User: How does an antibody grip a surface where greasy helical side chains lie among lysines and acids that prefer water? The target is a DUF429 domain-containing protein from Candidatus Altarchaeales, and the binder is an antibody Fv.

Target: MKFVGIDLAGITKHSTGFCILTISDFKGDKFAETKILNTDKEIIEEIKKAKPEIIAIDAPLSKGNRKCDYDLKIYGALPLTLKSMEILAERGIKISGELRKENFNVVEVFATATAKILGFHNKSREVEQKELIKVIKGIDKRLLKKDEIDAIFCAITAYLYYFSKTTEVGDETGKVIVPKI

Starting design: VH: EVQLVESGGGLVQPGGSLRLSCAASGFTFRIYGMNWVRQAPGKGLEWVGEITPLVLLLTTHYAESVKGRFTISRDDSKNSLYLQMNSLKTEDTAVYYCARLDYIISGGYLTSYIFDPWGQGTTVTVSS VL: DIVMTQTPLSLSVTPGQPASISCKSSQSLVFKKGNTQLNWVLQKPGQSPQRLIYEASNRFSGVPDRFSGSGSGTDFTLKISRVEAEDVGVYYCMQSLDPFTFGQGTKLEIK

Computed backbone of the complex, before any changes:
């Protein structure tokens, strides 16, 4: 089984974190493969190749003043009152719409909330990665970029979602999937 | 200081129930797998069971001798591990330790699993 | 279902003399990339168990260098080059491949 996590950038010139999380049959090992992508085309091509069960995107997948953003303020969520957040939401809505037309299952997640809830959050990305190596294989060959580590948390959230270990935050204005404590 | 403290041991009759607790401090409890290990009077160590962290789905595994009678759970908000023991037998008389599963990672791979730290233990006596 | 067998079950040693403890597993403890999932644990009298050796041969910090572990596959040995009074206790081998089992223990005593 495969799960995809995406730490989406607001414009295509900036790097987007992309993670494929694979569940092995052998001892239930969980392998992550990460990369940096730039364009919507690259993202969609990688997803079609991977054929994941769930896709988790760290970007707003709806517009407007959203209850979920206020409910997640304790984890650092920002409301969609900023132009940069509006641009990010427009890209997120576009990509998720294209993926749903292809019959993929897409959920909105918040990588920082997942990291904090699961207990992995640290200001040092190196520390976050060291702790993740204890439970995820394939991420110990090099120091990962911030966007790659965030994409791993998105993929973990997709995986937890598939196995009913998450809850929804928000209402009809927007829903974010987070790990259930 | 990384520390585990068990509590809840006592005297119970065969067929009875008891719940053990293990309080954790000095580390980020919710990212670690946790284990119970017991030691009968004058005997060796026997693994009882484990629970994985939420990131690994809170999966539990048990020694055959306790399956169906014992249940391991955790409360990450309280940094606590639990062992619910039902249908107790005289063979269950032991000191019960909680232990954190830790990892040695070298050369890009998990190189060992280790129990560290261990708690001080809590004594369960199952007797008529 | 991995059975761990220790010999001897009891060992009485004159201070300053060597000691050797054998541990055999019912199947290979080598994991995927050649990691050996064998640990040694010491329980001193009246104390909780404590870590000693990991991956068959690696001492934890604070473990004296008179302790050495060796072996691979199914056959493992713990050696103490010069036994001291503080080494008294029960030594367990432990496999961590599937999921965890201990040997019966070897009680080390001083003559």
């Amino acid at each position: 089984m495969k799960f995809v996590g995406i730490d989406l950038a607001g414009i295509t010139k900036h790097s987007t974190g992309f993670c494929i999380l694979t569940i092995s049959d052998f001892k239930g090992d969980k392998f992550a493969e990460t990369k940096i992508l730039n364009t919507d085309k690259e993202i969609i091509e990688e997803i079609k190749k991977a054929k994941p069960e769930i896709i988790a995107i760290d970007a707003p997948l709806s517009k407007g003043n959203r209850k979920c953003d206020y409910d997640l303020k304790i984890y650092g969520a920002l409301p969609l009152t900023l132009k940069s957040m509006e641009i990010l939401a427009e890209r997120g809505i576009k990509i998720s719409g294209e993926l749903r037309k292809e019959n993929f299952n897409v959920v909105e997640v918040f990588a920082t909330a997942t990291a904090k809830i699961l207990g992995f959050h640290n200001k040092s990305r190196e520390v976050e990665q060291k702790e993740l190596i204890k439970v995820i294989k394939g991420i110990d060959k090099r120091l990962l970029k911030k966007d790659e580590i965030d994409a791993i948390f998105c993929a973990i959230t997709a995986y937890l979602y598939y196995f009913s270990k998450t809850t929804e935050v928000g209402d009809e204005t927007g829903k974010v999937i987070v790990p259930k404590i | 200081e990384v520390q585990l403290v068990e509590s809840g041991g006592g005297l119970v009759q065969p067929g009875g129930s008891l719940r053990l607790s293990c309080a954790a401090s000095g580390f980020t409890f919710r990212i670690y797998g946790m284990n119970w290990v017991r030691q009968a009077p004058g005997k060796g160590l026997e693994w009882v069971g484990e629970i994985t962290p939420l990131v690994l789905l809170l999966t539990t595994h048990y020694a055959e001798s306790v399956k169906g009678r014992f249940t391991i759970s955790r409360d990450d908000s309280k940094n606590s591990l639990y062992l619910q023991m039902n249908s107790l037998k005289t063979e269950d008389t032991a000191v019960y330790y909680c232990a954190r599963l830790d990892y040695i990672i070298s050369g890009g791979y998990l190189t060992s699993y280790i129990f560290d730290p261990w708690g001080q233990g809590t004594t369960v006596t199952v007797s008529s | 279902d991995i059975v761990m067998t220790q010999t001897p079950l009891s060992l009485s040693v004159t201070p300053g003399q060597p000691a050797s403890i054998s541990c055999k597993s019912s199947q290979s403890l080598v994991f995927k990339k050649g990691n050996t999932q064998l640990n040694w644990v010491l329980q001193k009298p009246g104390q909780s168990p404590q870590r000693l050796i990991y991956e068959a041969s690696n001492r934890f910090s604070g473990v004296p260098d008179r302790f050495s572990g060796s072996g691979s596959g199914t056959d493992f040995t713990l050696k103490i080059s010069r036994v001291e009074a503080e080494d008294v206790g029960v030594y367990y081998c432990m496999q961590s491949l599937d999921p965890f089992t201990f040997g019966q223990g070897t009680k080390l005593e001083i003559k």

Expert: It has to cover nonpolar surface without stranding charges. All structures and binding effects here are computed predictions, not experimental measurements. Numbering runs sequentially along each chain.

User: What does the first trial, heavy Val55Ile/light Lys32Ser, do?

Expert: Predicted binding is stronger, and this becomes the working design. In CDR-H2, heavy Ile55 meets the same target residues as valine did: Leu118, Phe120, Val135 and Ile156. In CDR-L1, light Ser32 gives up a salt bridge to target Asp29. Isoleucine's extra carbon may fill the hydrophobic patch better, but the two mutations cannot be judged separately.

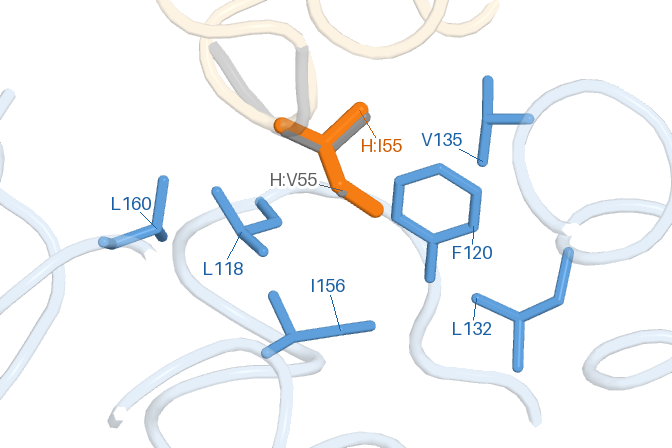
Heavy Val55Ile, old side chain gray and new orange, with target Leu118, Phe120, Val135 and Ile156 in blue. The close-ups each come from a single predicted structure, whose polar contacts are dashed; only those that persist from model to model count as bonds in the text.

User: And heavy Tyr32Val/Ile55Thr?

Expert: The modelled interaction gets far weaker, so the pair is dropped. Heavy Tyr32 in CDR-H1 grazed target Glu131 and Lys134, while heavy Ile55 sat in the hydrophobic patch. The variant has no reliable placement. Burying threonine's hydroxyl could be costly, though losing the tyrosine may also matter.

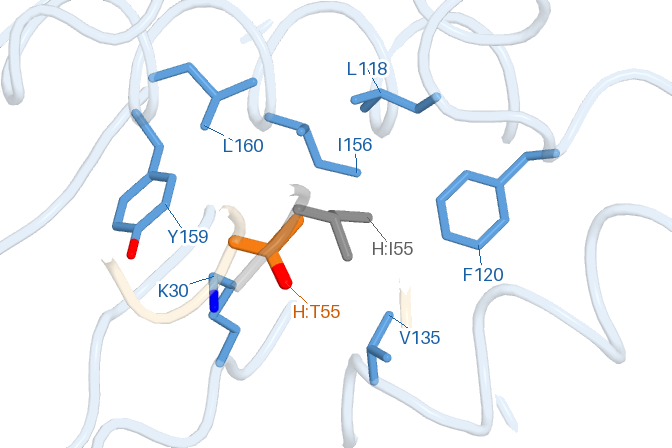
Heavy Ile55Thr with target Leu118, Phe120, Val135 and Ile156.

User: What about light Lys33Asp?

Expert: It is expected to help and is kept. Neither side chain holds a steady target contact from this CDR-L1 position, so contacts do not explain the gain. A negative charge might better suit the lysine-rich surface at a distance.

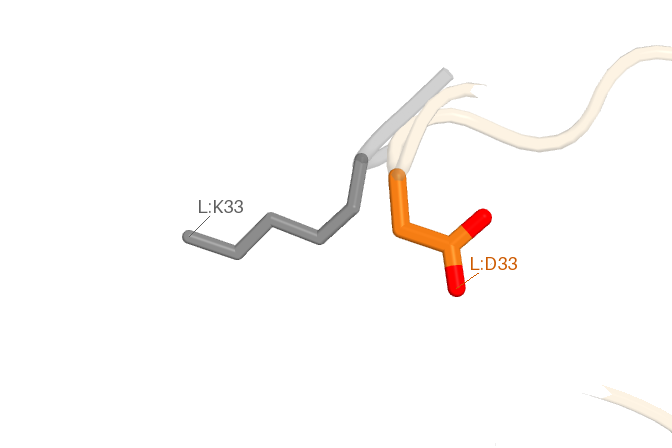
Light Lys33Asp, with no target residue close enough to draw.

User: How does light Leu97Gln fare?

Expert: Predicted binding is about the same, and leucine stays. Its backbone hydrogen bond from CDR-L3 to target Lys27 fades to a glancing contact with glutamine, suggesting that the bond contributes little.

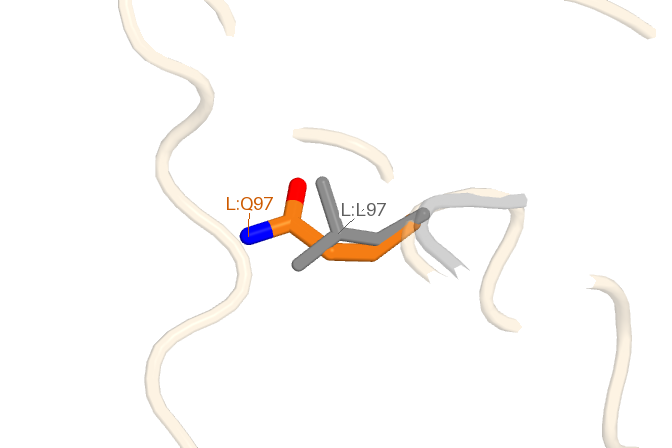
Light Leu97Gln, with no target residue within drawing range.

User: What happens with heavy Gly108Glu/Tyr109Phe?

Expert: Together they are expected to hurt, and neither is kept. In CDR-H3, heavy Glu108 brushes target Ile133 and Asp140 as glycine did, plus Lys141. Heavy Phe109 still rests on target Asp140 and adds Lys141, while heavy Leu110 reaches target Lys134. Placing an acid near target Asp140, or losing glycine's flexibility, may outweigh the added packing.

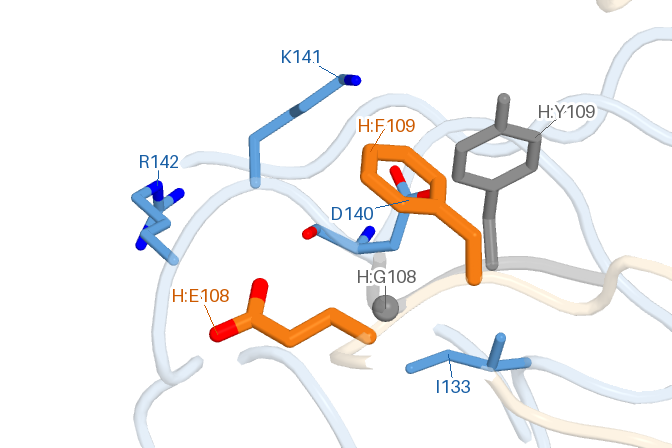
Heavy Gly108Glu/Tyr109Phe with target Ile133, Asp140 and Lys141.

User: And heavy Leu56Asp?

Expert: The modelled interaction gets stronger, and the mutation joins the working design. This CDR-H2 leucine lay against target Lys30 and Val135; aspartate forms a salt bridge with that lysine, which seems to favor a polar partner. Heavy Ile55 loses target Leu118 but gains a backbone hydrogen bond with target Tyr159, and heavy Tyr103 now covers target Val135.

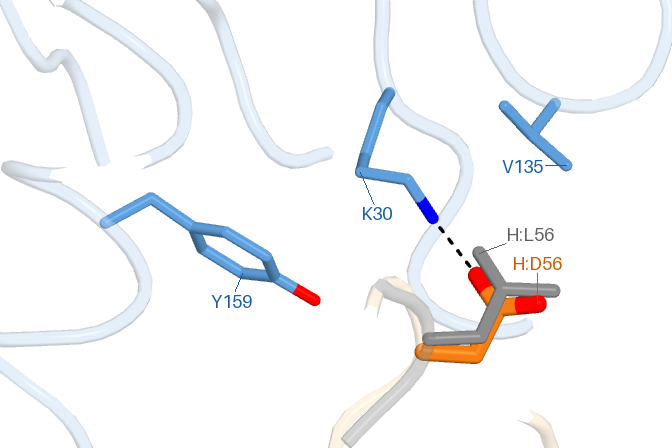
Heavy Leu56Asp with target Lys30, Val135 and Tyr159.

User: What does light Phe100Tyr do?

Expert: It leaves predicted binding essentially unchanged and is not adopted. Neither ring steadily touches the target from this CDR-L3 position, so the added hydroxyl has no evident partner there.

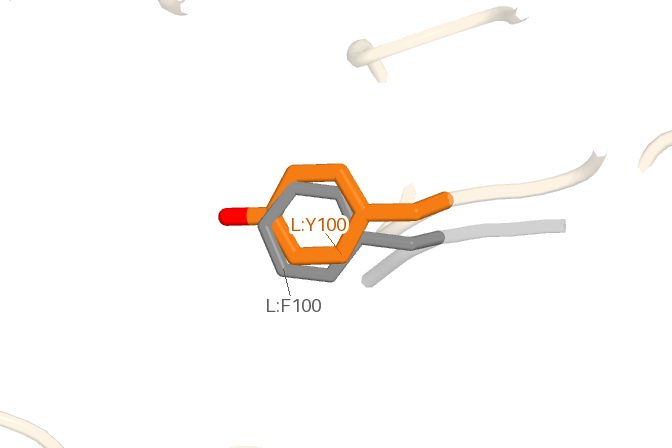
Light Phe100Tyr, with no target residue near enough to show.

User: How about heavy Thr28Arg/light Leu97Phe?

Expert: The modelled interaction holds about level, so the working design stands. In CDR-H1, heavy Arg28 replaces threonine's packing against target Gly119 with a hydrogen bond to its backbone. Light Phe97 preserves the backbone bond with target Lys27, a kind of contact that need not depend on the side chain.

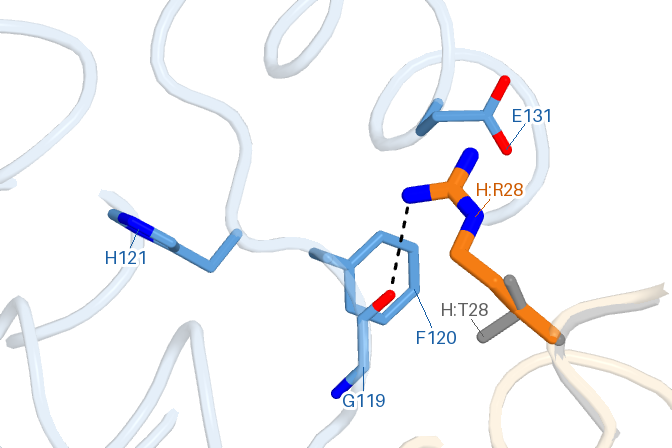
Heavy Thr28Arg with target Gly119, Phe120, His121 and Glu131.

User: And heavy Leu57Asp/light Ser96Thr?

Expert: Predicted binding is much weaker, and both are discarded. Heavy Leu57 in CDR-H2 nestled against target Tyr159, Phe163 and Lys165, whereas light Ser96 in CDR-L3 had no stable contact. No trustworthy bound arrangement emerges. A carboxylate facing aromatic rings is the likelier problem, though this trial does not isolate it.

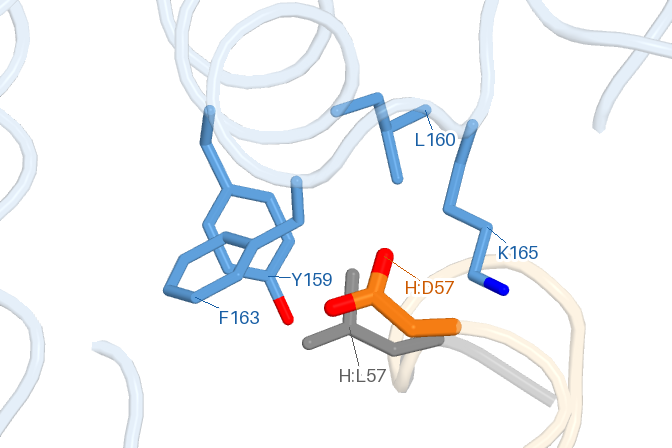
Heavy Leu57Asp, laid onto the earlier design's pose, with target Tyr159, Phe163 and Lys165.

User: What comes of heavy Ile55Phe?

Expert: It is expected to hurt badly, so isoleucine remains. The ring keeps isoleucine's contacts and adds target Lys30 and Ile136. Elsewhere, heavy Tyr32 loses its hydrogen bond to target Lys134, and heavy Tyr103 and Tyr109 come off target Val135 and Asp140, respectively. The bulkier side chain may prop neighboring loops away.

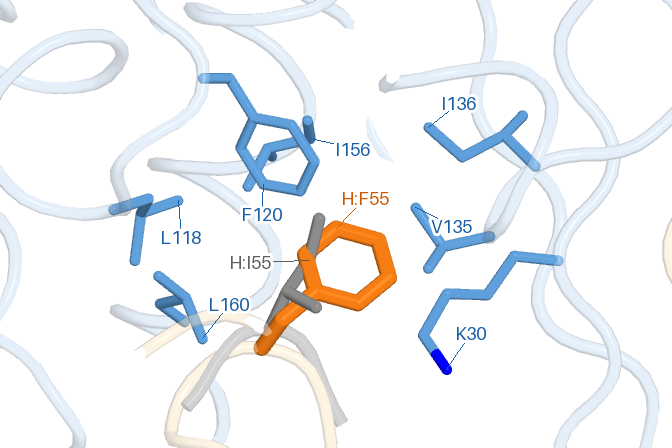
Heavy Ile55Phe with target Lys30, Phe120, Val135, Ile136 and Ile156.

User: And light Pro99Gly?

Expert: Little changes in predicted binding, and proline is retained. Glycine could loosen CDR-L3, but neither residue consistently reaches the target.

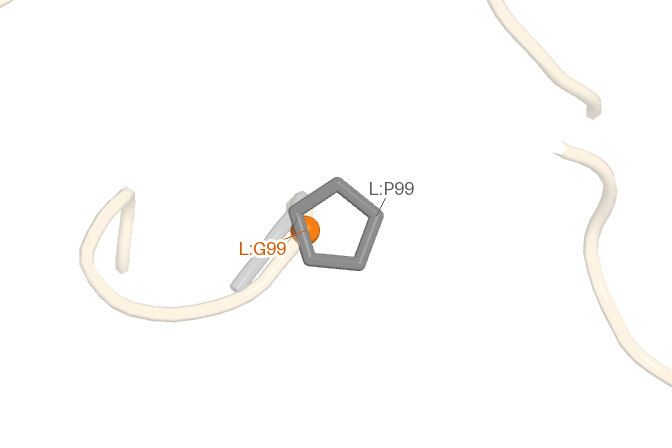
Light Pro99Gly, with no target residue close enough to appear.

User: What about heavy Leu57Gly?

Expert: The modelled interaction gets much weaker, and leucine stays. Glycine has no side chain to lay against target Tyr159, Phe163 and Lys165, and the complex cannot be modelled with confidence. As a lone mutation, it points to leucine's packing as an anchor, although extra loop flexibility may contribute.

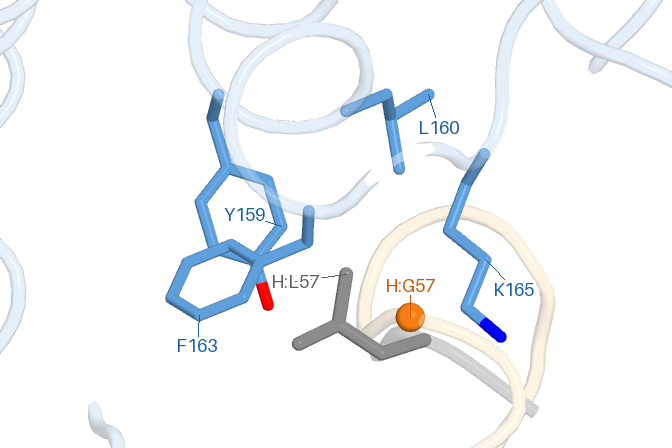
Heavy Leu57Gly with target Tyr159, Leu160, Phe163 and Lys165.

User: How does heavy Arg30Tyr do?

Expert: Predicted binding is far weaker, so it is set aside. In CDR-H1, tyrosine still meets target Leu118 and Gly119 and adds Ile181, but lacks arginine's hydrogen bond to the target Ile117 backbone. CDR-H2 gains contacts, while heavy Ile31 leaves target Gly119 and heavy Tyr103 leaves target Val135. The rigid ring may shift the interface, so the missing bond need not be the cause.

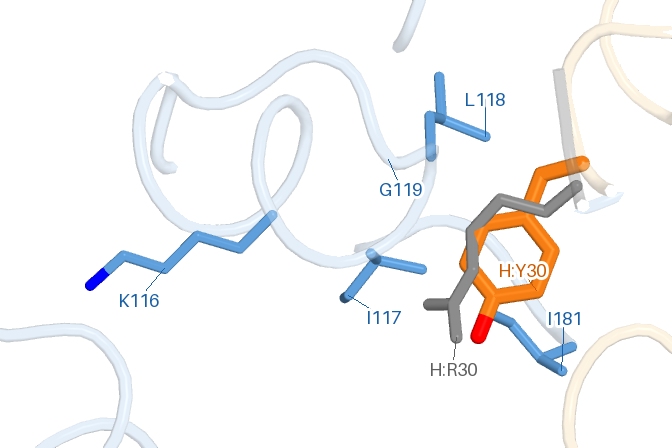
Heavy Arg30Tyr with target Ile117, Leu118, Gly119 and Ile181.

User: And heavy Ile31Leu/Tyr103Lys/Tyr109Asp with light Phe31Met?

Expert: This set is expected to hurt and is not carried forward. Heavy Leu31 keeps target Phe120 but loses Gly119. Heavy Lys103 only skims target Lys134, where tyrosine covered both it and Val135. Heavy Asp109 gains packing and a backbone hydrogen bond with target Lys137 but sits near the like-charged Asp140. Light Met31 still touches target Phe26. Among other shifts, heavy Tyr32 loses its bond to target Lys134. Lost packing and repulsion are plausible causes, with no single mutation isolated.

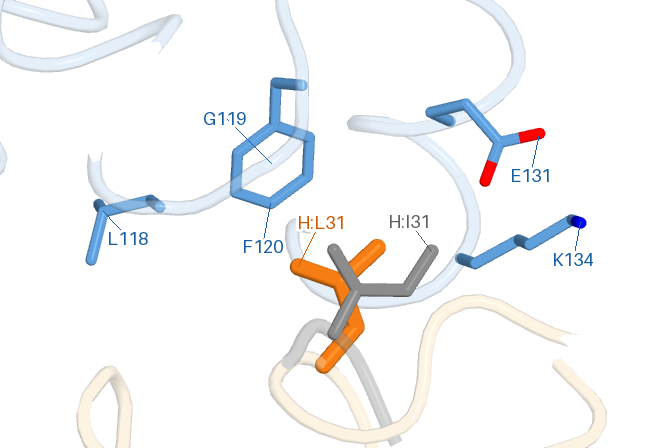
Heavy Ile31Leu with target Gly119, Phe120 and Glu131.

User: What about heavy Arg30Gln/Asp56Asn with light Phe31Asp/Asp98Tyr?

Expert: The modelled interaction gets stronger, and all four are kept. Heavy Gln30 stays against target Leu118 and Gly119 without the Ile117 bond. Heavy Asn56 holds target Lys30 by a hydrogen bond instead of a salt bridge. Light Asp31 loses target Phe26, and light Tyr98 loses a faint touch on target Lys27. Meanwhile, heavy Ile55 gains packing against target Lys30, and light Asp33 forms a salt bridge with target Lys137. These indirect gains may explain the result, but the credit belongs to the set.

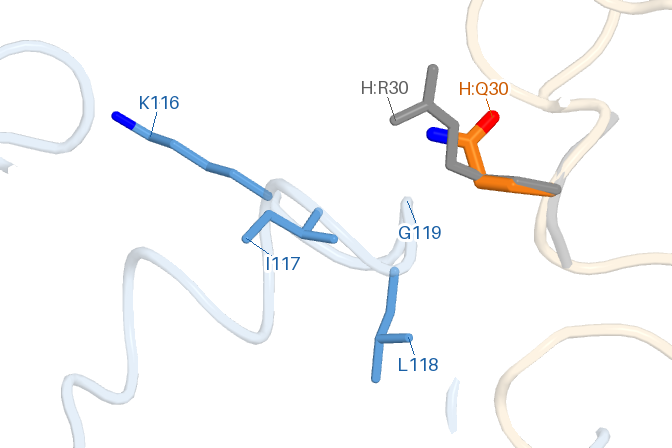
Heavy Arg30Gln with target Lys116, Ile117, Leu118 and Gly119.

User: Which design is best overall, and what does this target want?

Expert: The best carries heavy Arg30Gln/Val55Ile/Leu56Asn and light Phe31Asp/Lys32Ser/Lys33Asp/Asp98Tyr. Its predicted binding is far stronger than the starting design's, with a confidently modelled interface.

Final design: VH: EVQLVESGGGLVQPGGSLRLSCAASGFTFQIYGMNWVRQAPGKGLEWVGEITPLINLLTTHYAESVKGRFTISRDDSKNSLYLQMNSLKTEDTAVYYCARLDYIISGGYLTSYIFDPWGQGTTVTVSS VL: DIVMTQTPLSLSVTPGQPASISCKSSQSLVDSDGNTQLNWVLQKPGQSPQRLIYEASNRFSGVPDRFSGSGSGTDFTLKISRVEAEDVGVYYCMQSLYPFTFGQGTKLEIK

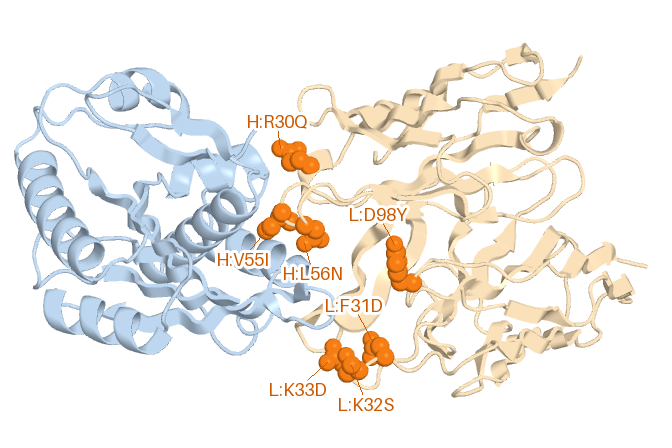
The final complex, target pale blue and binder pale orange, with side chains that differ from the start as orange spheres.

The predictions favor an interface centered on CDR-H2: isoleucine at heavy 55 against target Phe120, Val135 and Ile156, leucine at heavy 57 against target Tyr159 and Phe163, and aspartate or asparagine at heavy 56 for target Lys30. Around it, they favor a flexible polar residue at heavy 30, an acid at light 33, and, less certainly, keeping heavy Tyr32, Tyr103 and Tyr109 along target Lys134, Val135 and Asp140.

They disfavor aromatic bulk at heavy 30 or 55 and removing the side chain at heavy 57. Combined mutations also caution against polar residues at heavy 55 or 57 and acids beside target Asp140.